Reshaping a minibinder for a Thermodesulfovibrio nucleotidyltransferase domain

The target, from a Thermodesulfovibrio polymerase beta nucleotidyltransferase domain-containing protein: MKELIEKEKILSKIRDILIKYGNSIKFAYLFGSVAKGHSDEYSDIDIGIYFAENLSDEVKNSVRFEIMDTLEPYKVDICYLDSDDIDPEIFLEATDGIPIIINDEETLYDARIKYVHLFEELKSLA

The starting binder, 90 residues long: QTAYEKFLEVVKKFAPEAEKDPEKQALIRAAAERVEEPVEAAKAADDDDDDGDDLLRRAEKALTREFMKLQMPLGLPQSAYLFLLDYLRQ

Backbone model:
């Protein structure tokens, strides 16, 4: 019961932060154990954020620090979904989670297609 | 196989309880209707046609968009997404 209230509060706090950055945030998801309802009060909060192209690392770091500061004392783990090095399985796991904000649905769908094909390819090599 | 038949196949395999819920059935039919045209266009295209690659990409996008709308309401796993996309290889 307390976990459900806490999850909605966490989502609202993160959404309020990300809205301020407008289209610099293409989409963001809450995922992992908290999103699945399998967490305890000390579980990490896993957040995936897809940043717009040409956004500076300084701005991305500012977003990350603001979220981490706002959600203390929880441990927050930020996954950069726009990273060229992202594990396809992690991208798909994140975007199977709970949407925090979706500003660019077309980028989301294009990326899901890319990573599902990469995931399938990697599975066939295993 | 029609798009509707494929969506029903996915639901029957991965979320069979949804077959009994009229609201979820309406979502499934609506999703299938929205992908029908782009999927039929892609399936009709020749593989070595430049337009065929664009049509295939548009069909994949439509299937992805509609799958994501159904995913949370129906509790569909990632494997259902892979299974749905296989429709375009048939």
């Amino acid at each position: 019961m307390k976990e459900l209230i806490e999850k909605e509060k966490i989502l609202s706090k993160i959404r309020d932060i990300l809205i301020k950055y407008g289209n610099s945030i293409k989409f963001a998801y809450l995922f992992g154990s908290v999103a699945k309802g399998h967490s305890d009060e000390y579980s990490d909060i896993d957040i995936g954020i897809y940043f717009a192209e040409n956004l500076s690392d300084e701005v991305k770091n500012s977003v990350r620090f603001e979220i981490m500061d706002t959600l203390e004392p929880y441990k927050v783990d930020i996954c950069y979904l726009d990273s060229d090095d992202i594990d396809p399985e992690i991208f798909l796991e994140a975007t199977d989670g709970i949407p925090i904000i979706i500003n660019d649905e077309e980028t989301l769908y294009d990326a899901r297609i890319k990573y599902v094909h990469l995931f399938e390819e990697l599975k066939s090599l295993a | 196989q029609t798009a509707y038949e494929k969506f029903l196949e996915v639901v029957k395999k991965f979320a069979p309880e949804a077959e009994k819920d009229p609201e979820k059935q309406a979502l499934i039919r609506a999703a299938a209707e929205r992908v029908e045209e782009p999927v039929e266009a892609a399936k009709a295209a020749d593989d070595d046609d430049d337009d065929g690659d664009d049509l295939l990409r548009r069909a994949e996008k439509a299937l992805t968009r509609e799958f994501m709308k159904l995913q949370m309401p129906l509790g569909l796993p990632q494997s259902a997404y892979l299974f749905l996309l296989d429709y375009l290889r048939q």

The target site is mostly helical, mixing greasy side chains such as Leu92, Ile113 and Phe119 with charged ones such as Asp96, Arg112 and Glu120. All structures and binding effects here are computed and would need confirming by experiment. Each variant is compared with the baseline, the best design so far. We begin with a binder that has no reliable docked position.

Q: If we swap Lys61 to Met and Gln71 to Pro in the binder's helix 4, do we lose predicted affinity?

A: No, it stays about level. Met61 rests on target Tyr109 and Ile113, while Pro71 finds no lasting partner. Neither swap is kept.

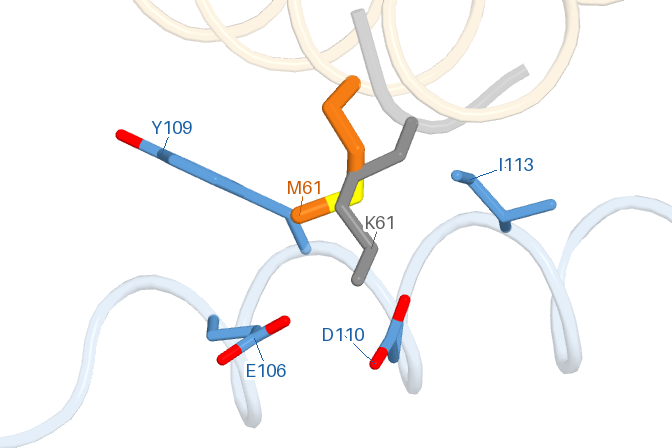
Lys61 to Met near target Tyr109 and Ile113, with the old side chain gray, the new one orange and target residues blue. In every panel, a dashed line is a polar contact in that particular model; some don't hold up in repeat predictions, and the text doesn't count them.

Q: How is modelled binding affected by Arg57 to His in helix 4 and Leu82 to Gln in helix 5?

A: It isn't, really. The binder still has no settled position, so there are no contacts to interpret. The baseline stays.

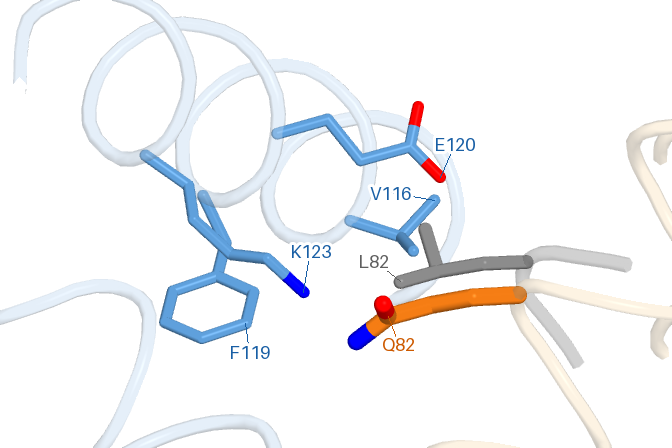
Leu82 to Gln, with target Val116, Phe119 and Glu120.

Q: Should I expect Phe67 to Pro, in helix 4, to boost binding?

A: No, expect a decline. Neither version docks convincingly, but proline lacks the backbone NH a helix relies on and may distort this one. Phe67 stays.

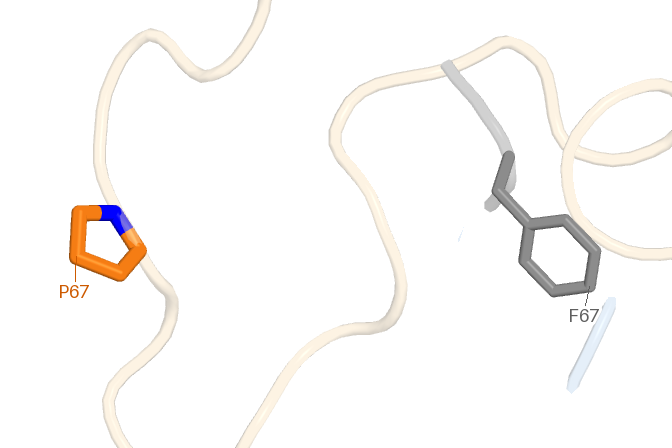
Phe67 to Pro, with the old binder overlaid on the new pose and no target residue near enough to draw.

Q: Are Glu60 to Tyr in helix 4, plus Gln78 to Leu and Leu82 to Ile in helix 5, likely to hurt the interaction?

A: No, they are predicted to help. A defined interface appears, with Tyr60 against target Ile113 and His117, Leu78 against Leu92 and Phe119, and Ile82 against Phe119 and Glu120. Covering greasy surface plausibly anchors the binder, though no swap can claim the credit alone. All three enter the baseline.

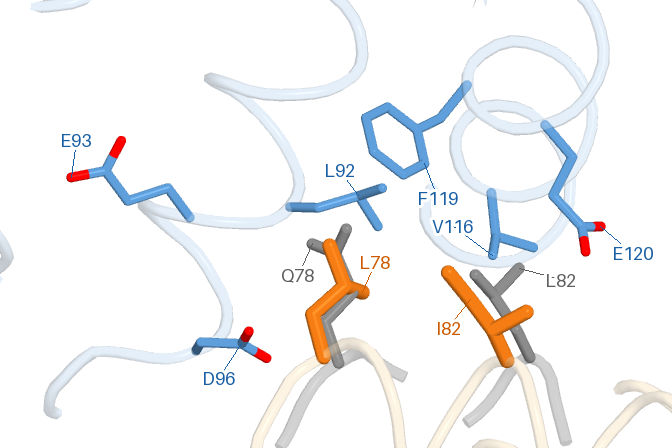
Gln78 to Leu and Leu82 to Ile, with target Leu92, Phe119 and Glu120.

Q: With Phe67 to Tyr, would the binder lose its modelled grip?

A: No, its grip would tighten. Phe67 only grazes target Arg112. Tyr67 brushes both Arg112 and Asp96, and binder Thr64 now leans on Arg112. The added hydroxyl may suit these charged neighbors, although such light contacts explain little. Tyr67 is kept.

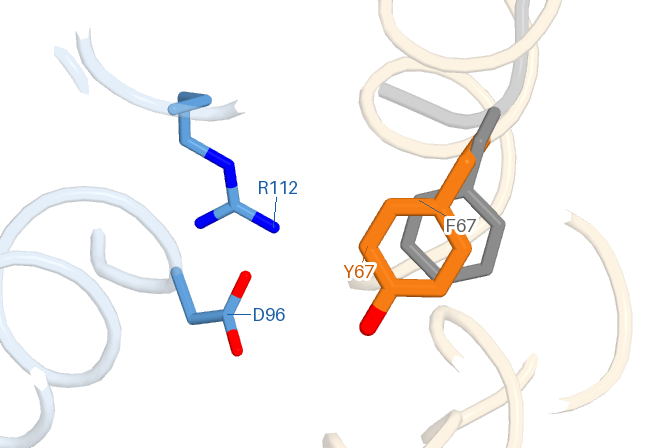
Phe67 to Tyr, with target Asp96 and Arg112.

Q: Up, down or flat: what do Gln71 to Tyr and Ile82 to Asn do to predicted binding?

A: Down, a long way. Gln71 lay against target Asp96 and Ile82 against Phe119 and Glu120, but the variant no longer docks reliably. Polar Asn may be a poor partner for Phe119, or Tyr71 may be too bulky. Both are dropped.

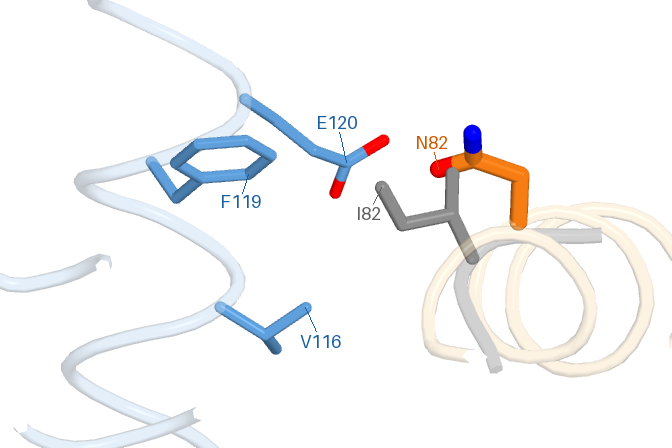
Ile82 to Asn overlaid on the earlier pose, with target Val116, Phe119 and Glu120.

Q: If we swap Tyr60 to Glu, Met72 to Gln in helix 4 and Tyr81 to Glu in helix 5, does predicted affinity suffer?

A: Yes, it falls. Position 60 keeps target Ile113 but loses His117, and position 72 leaves Ile98 to skim Ala35 and Asp96. Glu81 still touches Val116 and turns Tyr81's packing on Arg112 into a salt bridge. Despite new contacts elsewhere, binder Ile82 and Leu85 come off target Phe119 and Val116, suggesting that helix 5 sits less snugly. The baseline holds.

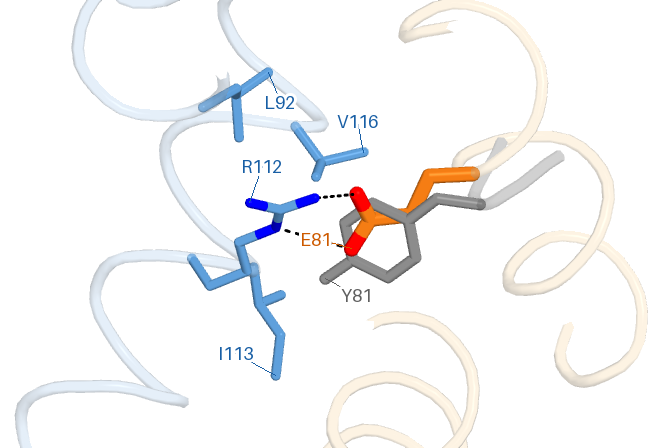
Tyr81 to Glu, with target Arg112 and Val116.

Q: How does modelled binding respond to Gln71 to Glu, Leu78 to Tyr and Ile82 to Phe?

A: Very negatively. The variant has no dependable pose. Glu71 would put a negative charge beside target Asp96, and two rings may crowd the Phe119 patch that Leu78 and Ile82 covered. None is kept.

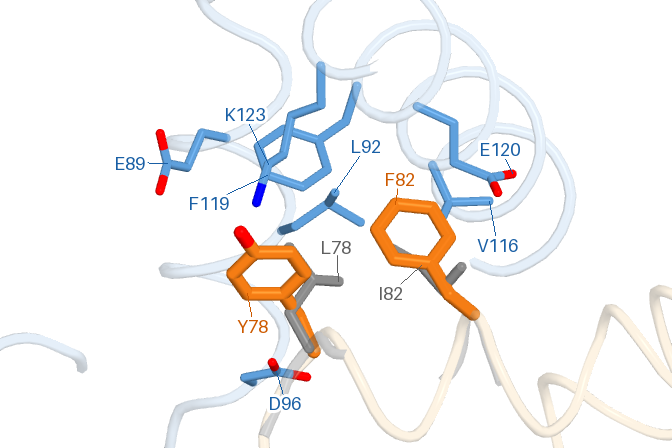
Leu78 to Tyr and Ile82 to Phe overlaid on the earlier pose, with target Leu92, Phe119 and Glu120.

Q: Should I expect a boost from Leu27 to Ala in helix 3 and Arg57 to Tyr?

A: Yes, a boost is predicted. Position 27 has no stable target contact either way. Arg57 had none either, but Tyr57 hydrogen-bonds to target Asp110 and lies against it and Ile113. That makes Tyr57 the likelier contributor, though it isn't tested alone. Both carry forward.

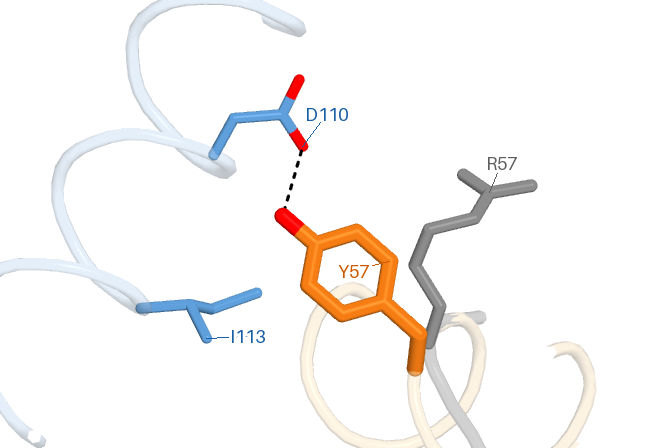
Arg57 to Tyr, with target Asp110 and Ile113.

Q: Could you tell me whether Met68 to Phe in helix 4 and Arg89 to Lys in helix 5 are likely to hurt?

A: Yes, the predicted damage is large. Phe68 meets the same target residues as Met68, namely Leu108, Tyr109 and Arg112, and Lys89 keeps the salt bridge to Glu120. Binder Tyr67 gains a hydrogen bond to target Asp96, while binder Leu78 loses target Phe119. These shifts hardly explain the drop, though a rigid ring may fit less well than flexible Met. Both swaps are discarded.

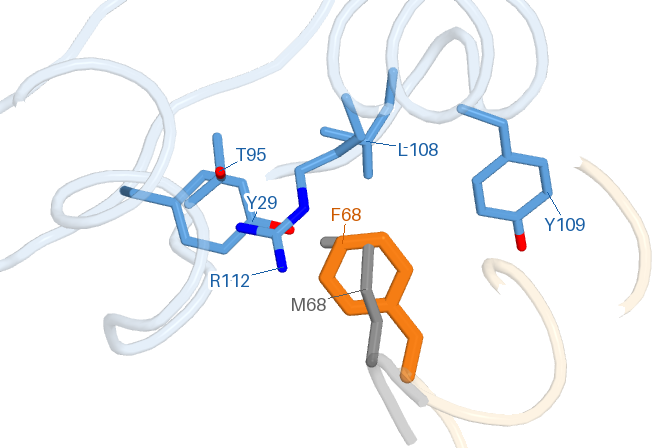
Met68 to Phe, with target Leu108, Tyr109 and Arg112.

Q: Would a variant with Tyr60 to Met and Leu78 to Trp lose grip in the model?

A: Yes, its grip would loosen. Met60 holds target Ile113 but gives up His117. Trp78 keeps Leu92 and Phe119, reaches target Glu89 and Glu93, and adds a backbone hydrogen bond with Asp96. Other contacts shuffle, with binder Lys61 leaving target Tyr109. A larger footprint need not mean a better fit, and the baseline stays.

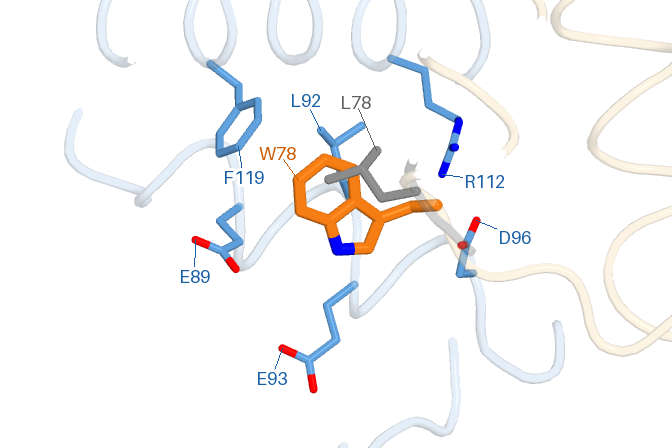
Leu78 to Trp, with target Glu89, Leu92, Glu93, Asp96 and Phe119.

Q: Up, down or flat for predicted binding with Tyr60 to Phe, Leu78 to Glu and, also in helix 5, Leu85 to Ala?

A: Sharply down. The binder loses its defined position. Glu78 would bring charge to greasy target Leu92 and Phe119, Ala85 may be too short to reach Val116 as Leu did, and Phe60 drops a hydroxyl near His117. Any could contribute, and none is kept.

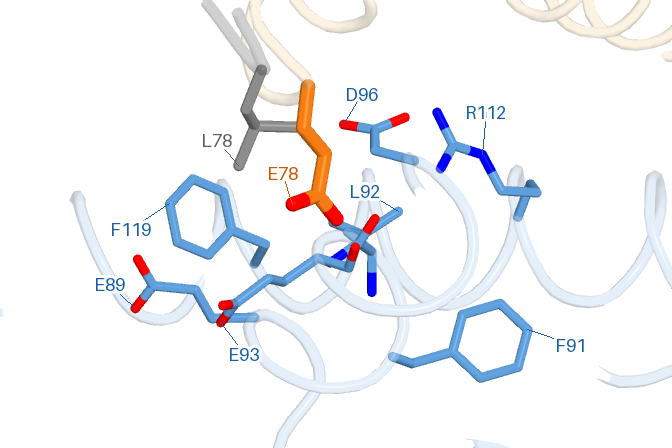
Leu78 to Glu overlaid on the earlier pose, with target Leu92, Asp96 and Phe119.

Q: If we make just Tyr60 to Glu and Met72 to Gln, do we lose predicted affinity?

A: No, we gain it. Glu60 stays on target Ile113 and replaces packing on His117 with a hydrogen bond. Gln72 keeps Met's contact with Ile98 and adds hydrogen bonds to the backbone of Asp96 and Gly97. Binder Tyr67 also bonds to target Asp96, though Tyr57 packs less on Asp110. The pair's earlier decline alongside Glu81 casts suspicion on that swap, but the baseline was different then. Both are adopted.

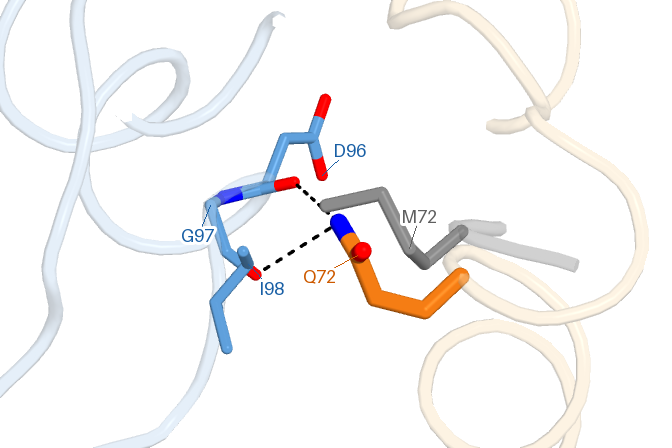
Met72 to Gln, with target Asp96, Gly97 and Ile98.

Q: How is computed binding affected by Arg65 to Lys in helix 4 together with Tyr81 to Glu?

A: Negatively, by a wide margin. Lys65 rests on target Tyr109 as Arg did. Glu81 forms a salt bridge with Arg112 but loses Val116. Binder Tyr67 and Gln71 lose their hydrogen bonds to target Asp96, and binder Asp86 sits near the like-charged target Glu120. The new bridge apparently can't compensate, so the baseline stands.

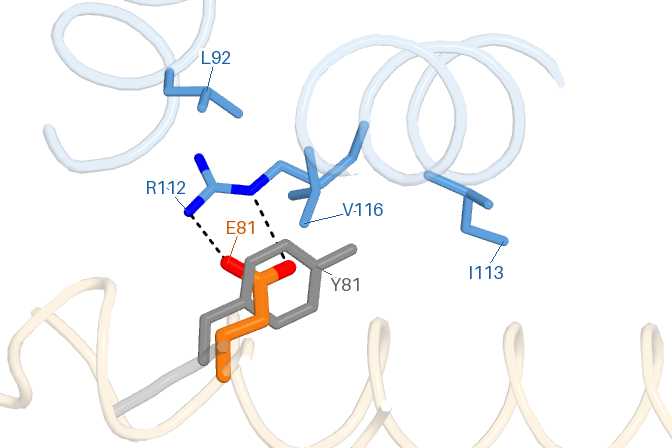
Tyr81 to Glu, with target Leu92, Arg112 and Val116.

Q: Should I expect Glu60 to Tyr with Tyr81 to Glu to boost binding?

A: No, expect a steep decline. Tyr60 only grazes target Ile113 and His117, giving up Glu60's hydrogen bond. Glu81 again pairs with Arg112 while losing Val116, and binder Tyr67 lets go of target Asp96. The recurring pattern points to Tyr81's ring as important. Neither swap stays.

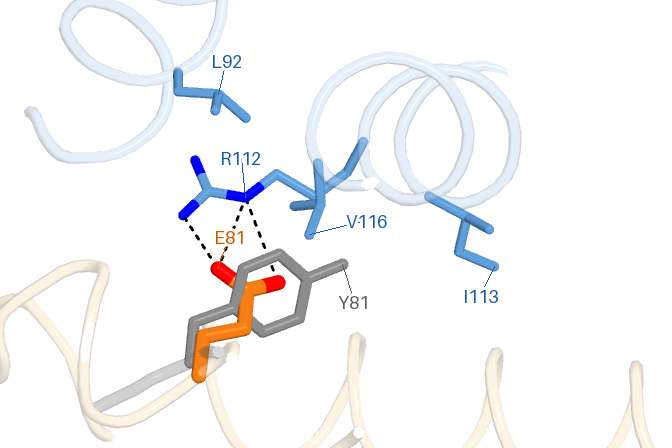
Tyr81 to Glu, with target Arg112, Ile113 and Val116.

Q: Are Tyr4 to Lys in helix 1 and Gln72 to Leu likely to hurt the interaction?

A: No, the prediction is about the same. Position 4 has no lasting target contact in either form. Leu72 keeps target Ile98 without Gln's backbone hydrogen bonds, and binder Arg89 trades its salt bridge with target Glu120 for a hydrogen bond to His117. The baseline is unchanged.

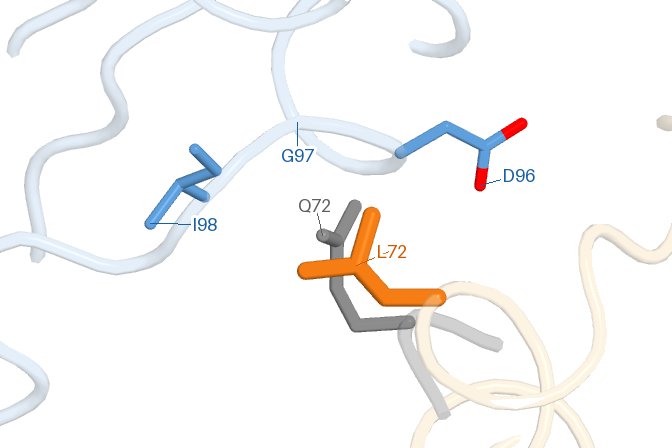
Gln72 to Leu, with target Asp96, Gly97 and Ile98.

Q: With Tyr67 to Asp alone, would the modelled grip loosen?

A: Yes, drastically. Tyr67's hydrogen bond to target Asp96 goes, along with any reliable pose. Asp is much shorter and would probably repel that acidic neighbor. Tyr67 stays.

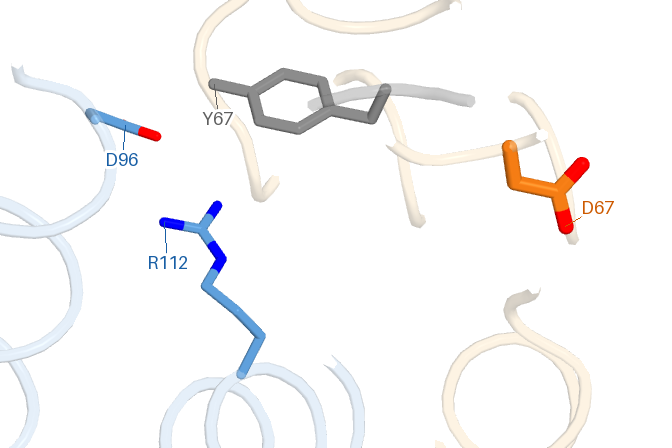
Tyr67 to Asp overlaid on the earlier pose, with target Asp96 and Arg112.

Q: Up, down or flat: where do Arg65 to Lys and Tyr81 to Leu take predicted binding?

A: Far down. Lys65 retains target Tyr109, but Leu81 scarcely reaches Arg112 and Val116, where Tyr lay against both. Binder Arg89 loses its bridge to target Glu120, and binder Asp86 moves near that acid. Greasiness alone seems insufficient at 81, though Lys65 may share the blame. Both are dropped.

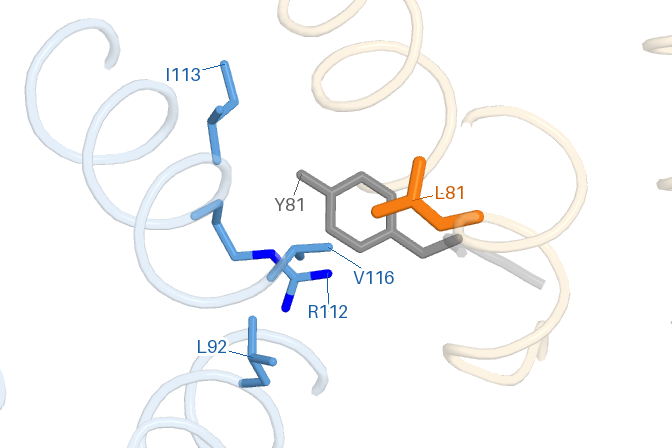
Tyr81 to Leu, with target Arg112 and Val116.

Q: If we make Gln72 to Leu by itself, do we lose predicted affinity?

A: No, it is roughly kept. Leu72 lies against target Gly97 and Ile98, and that packing seems to make up for Gln's backbone hydrogen bonds. Gln72 remains in the baseline.

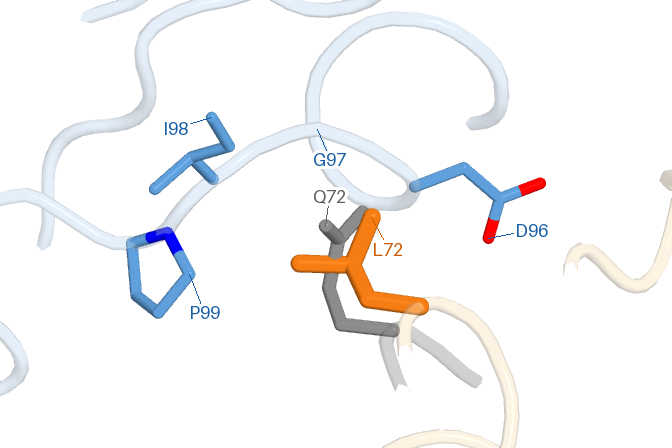
Gln72 to Leu, with target Asp96, Gly97, Ile98 and Pro99.

The best design overall carries Leu27 to Ala, Arg57 to Tyr, Phe67 to Tyr, Met72 to Gln, Gln78 to Leu and Leu82 to Ile, with position 60 back at Glu. Its predicted binding is far better than the start's, and its interface is confidently modelled.

Its sequence: QTAYEKFLEVVKKFAPEAEKDPEKQAAIRAAAERVEEPVEAAKAADDDDDDGDDLLYRAEKALTREYMKLQQPLGLPLSAYIFLLDYLRQ

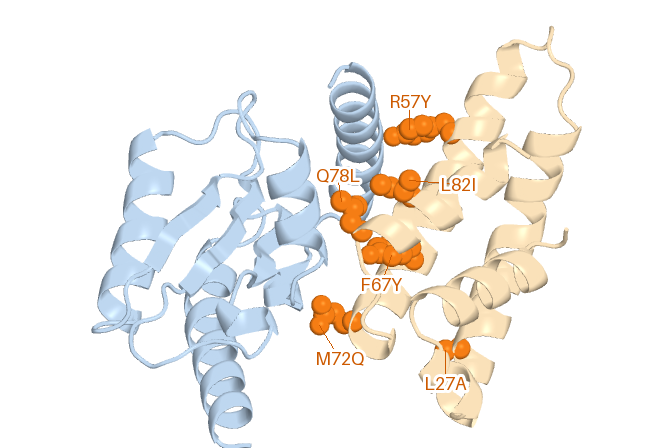
The final complex, with the target pale blue, the binder pale orange and side chains that differ from the start as orange spheres.

So what does this target want? On binder helix 5, the predictions favor medium-sized greasy side chains, with Leu78, Ile82 and Leu85 covering target Leu92, Phe119 and Val116. Tyr81 lays a broad ring across target Arg112 and Val116, and Arg89 pairs with Glu120.

On helix 4, they favor packing mixed with polar bonds. Tyr57 bonds to target Asp110, Glu60 to His117, and Tyr67 and Gln71 to Asp96. Lys61 forms salt bridges with target Glu106 and Asp110, while Thr64, Arg65 and Met68 gather around target Tyr109. Position 72 accepts Gln or Leu against target Ile98.

The clearest things to avoid are Asp and Pro at 67. The predictions also lean against replacing Tyr81, putting large rings at 68, 78 or 82, and adding polar or charged side chains at 78 or 82, though those swaps always came with others.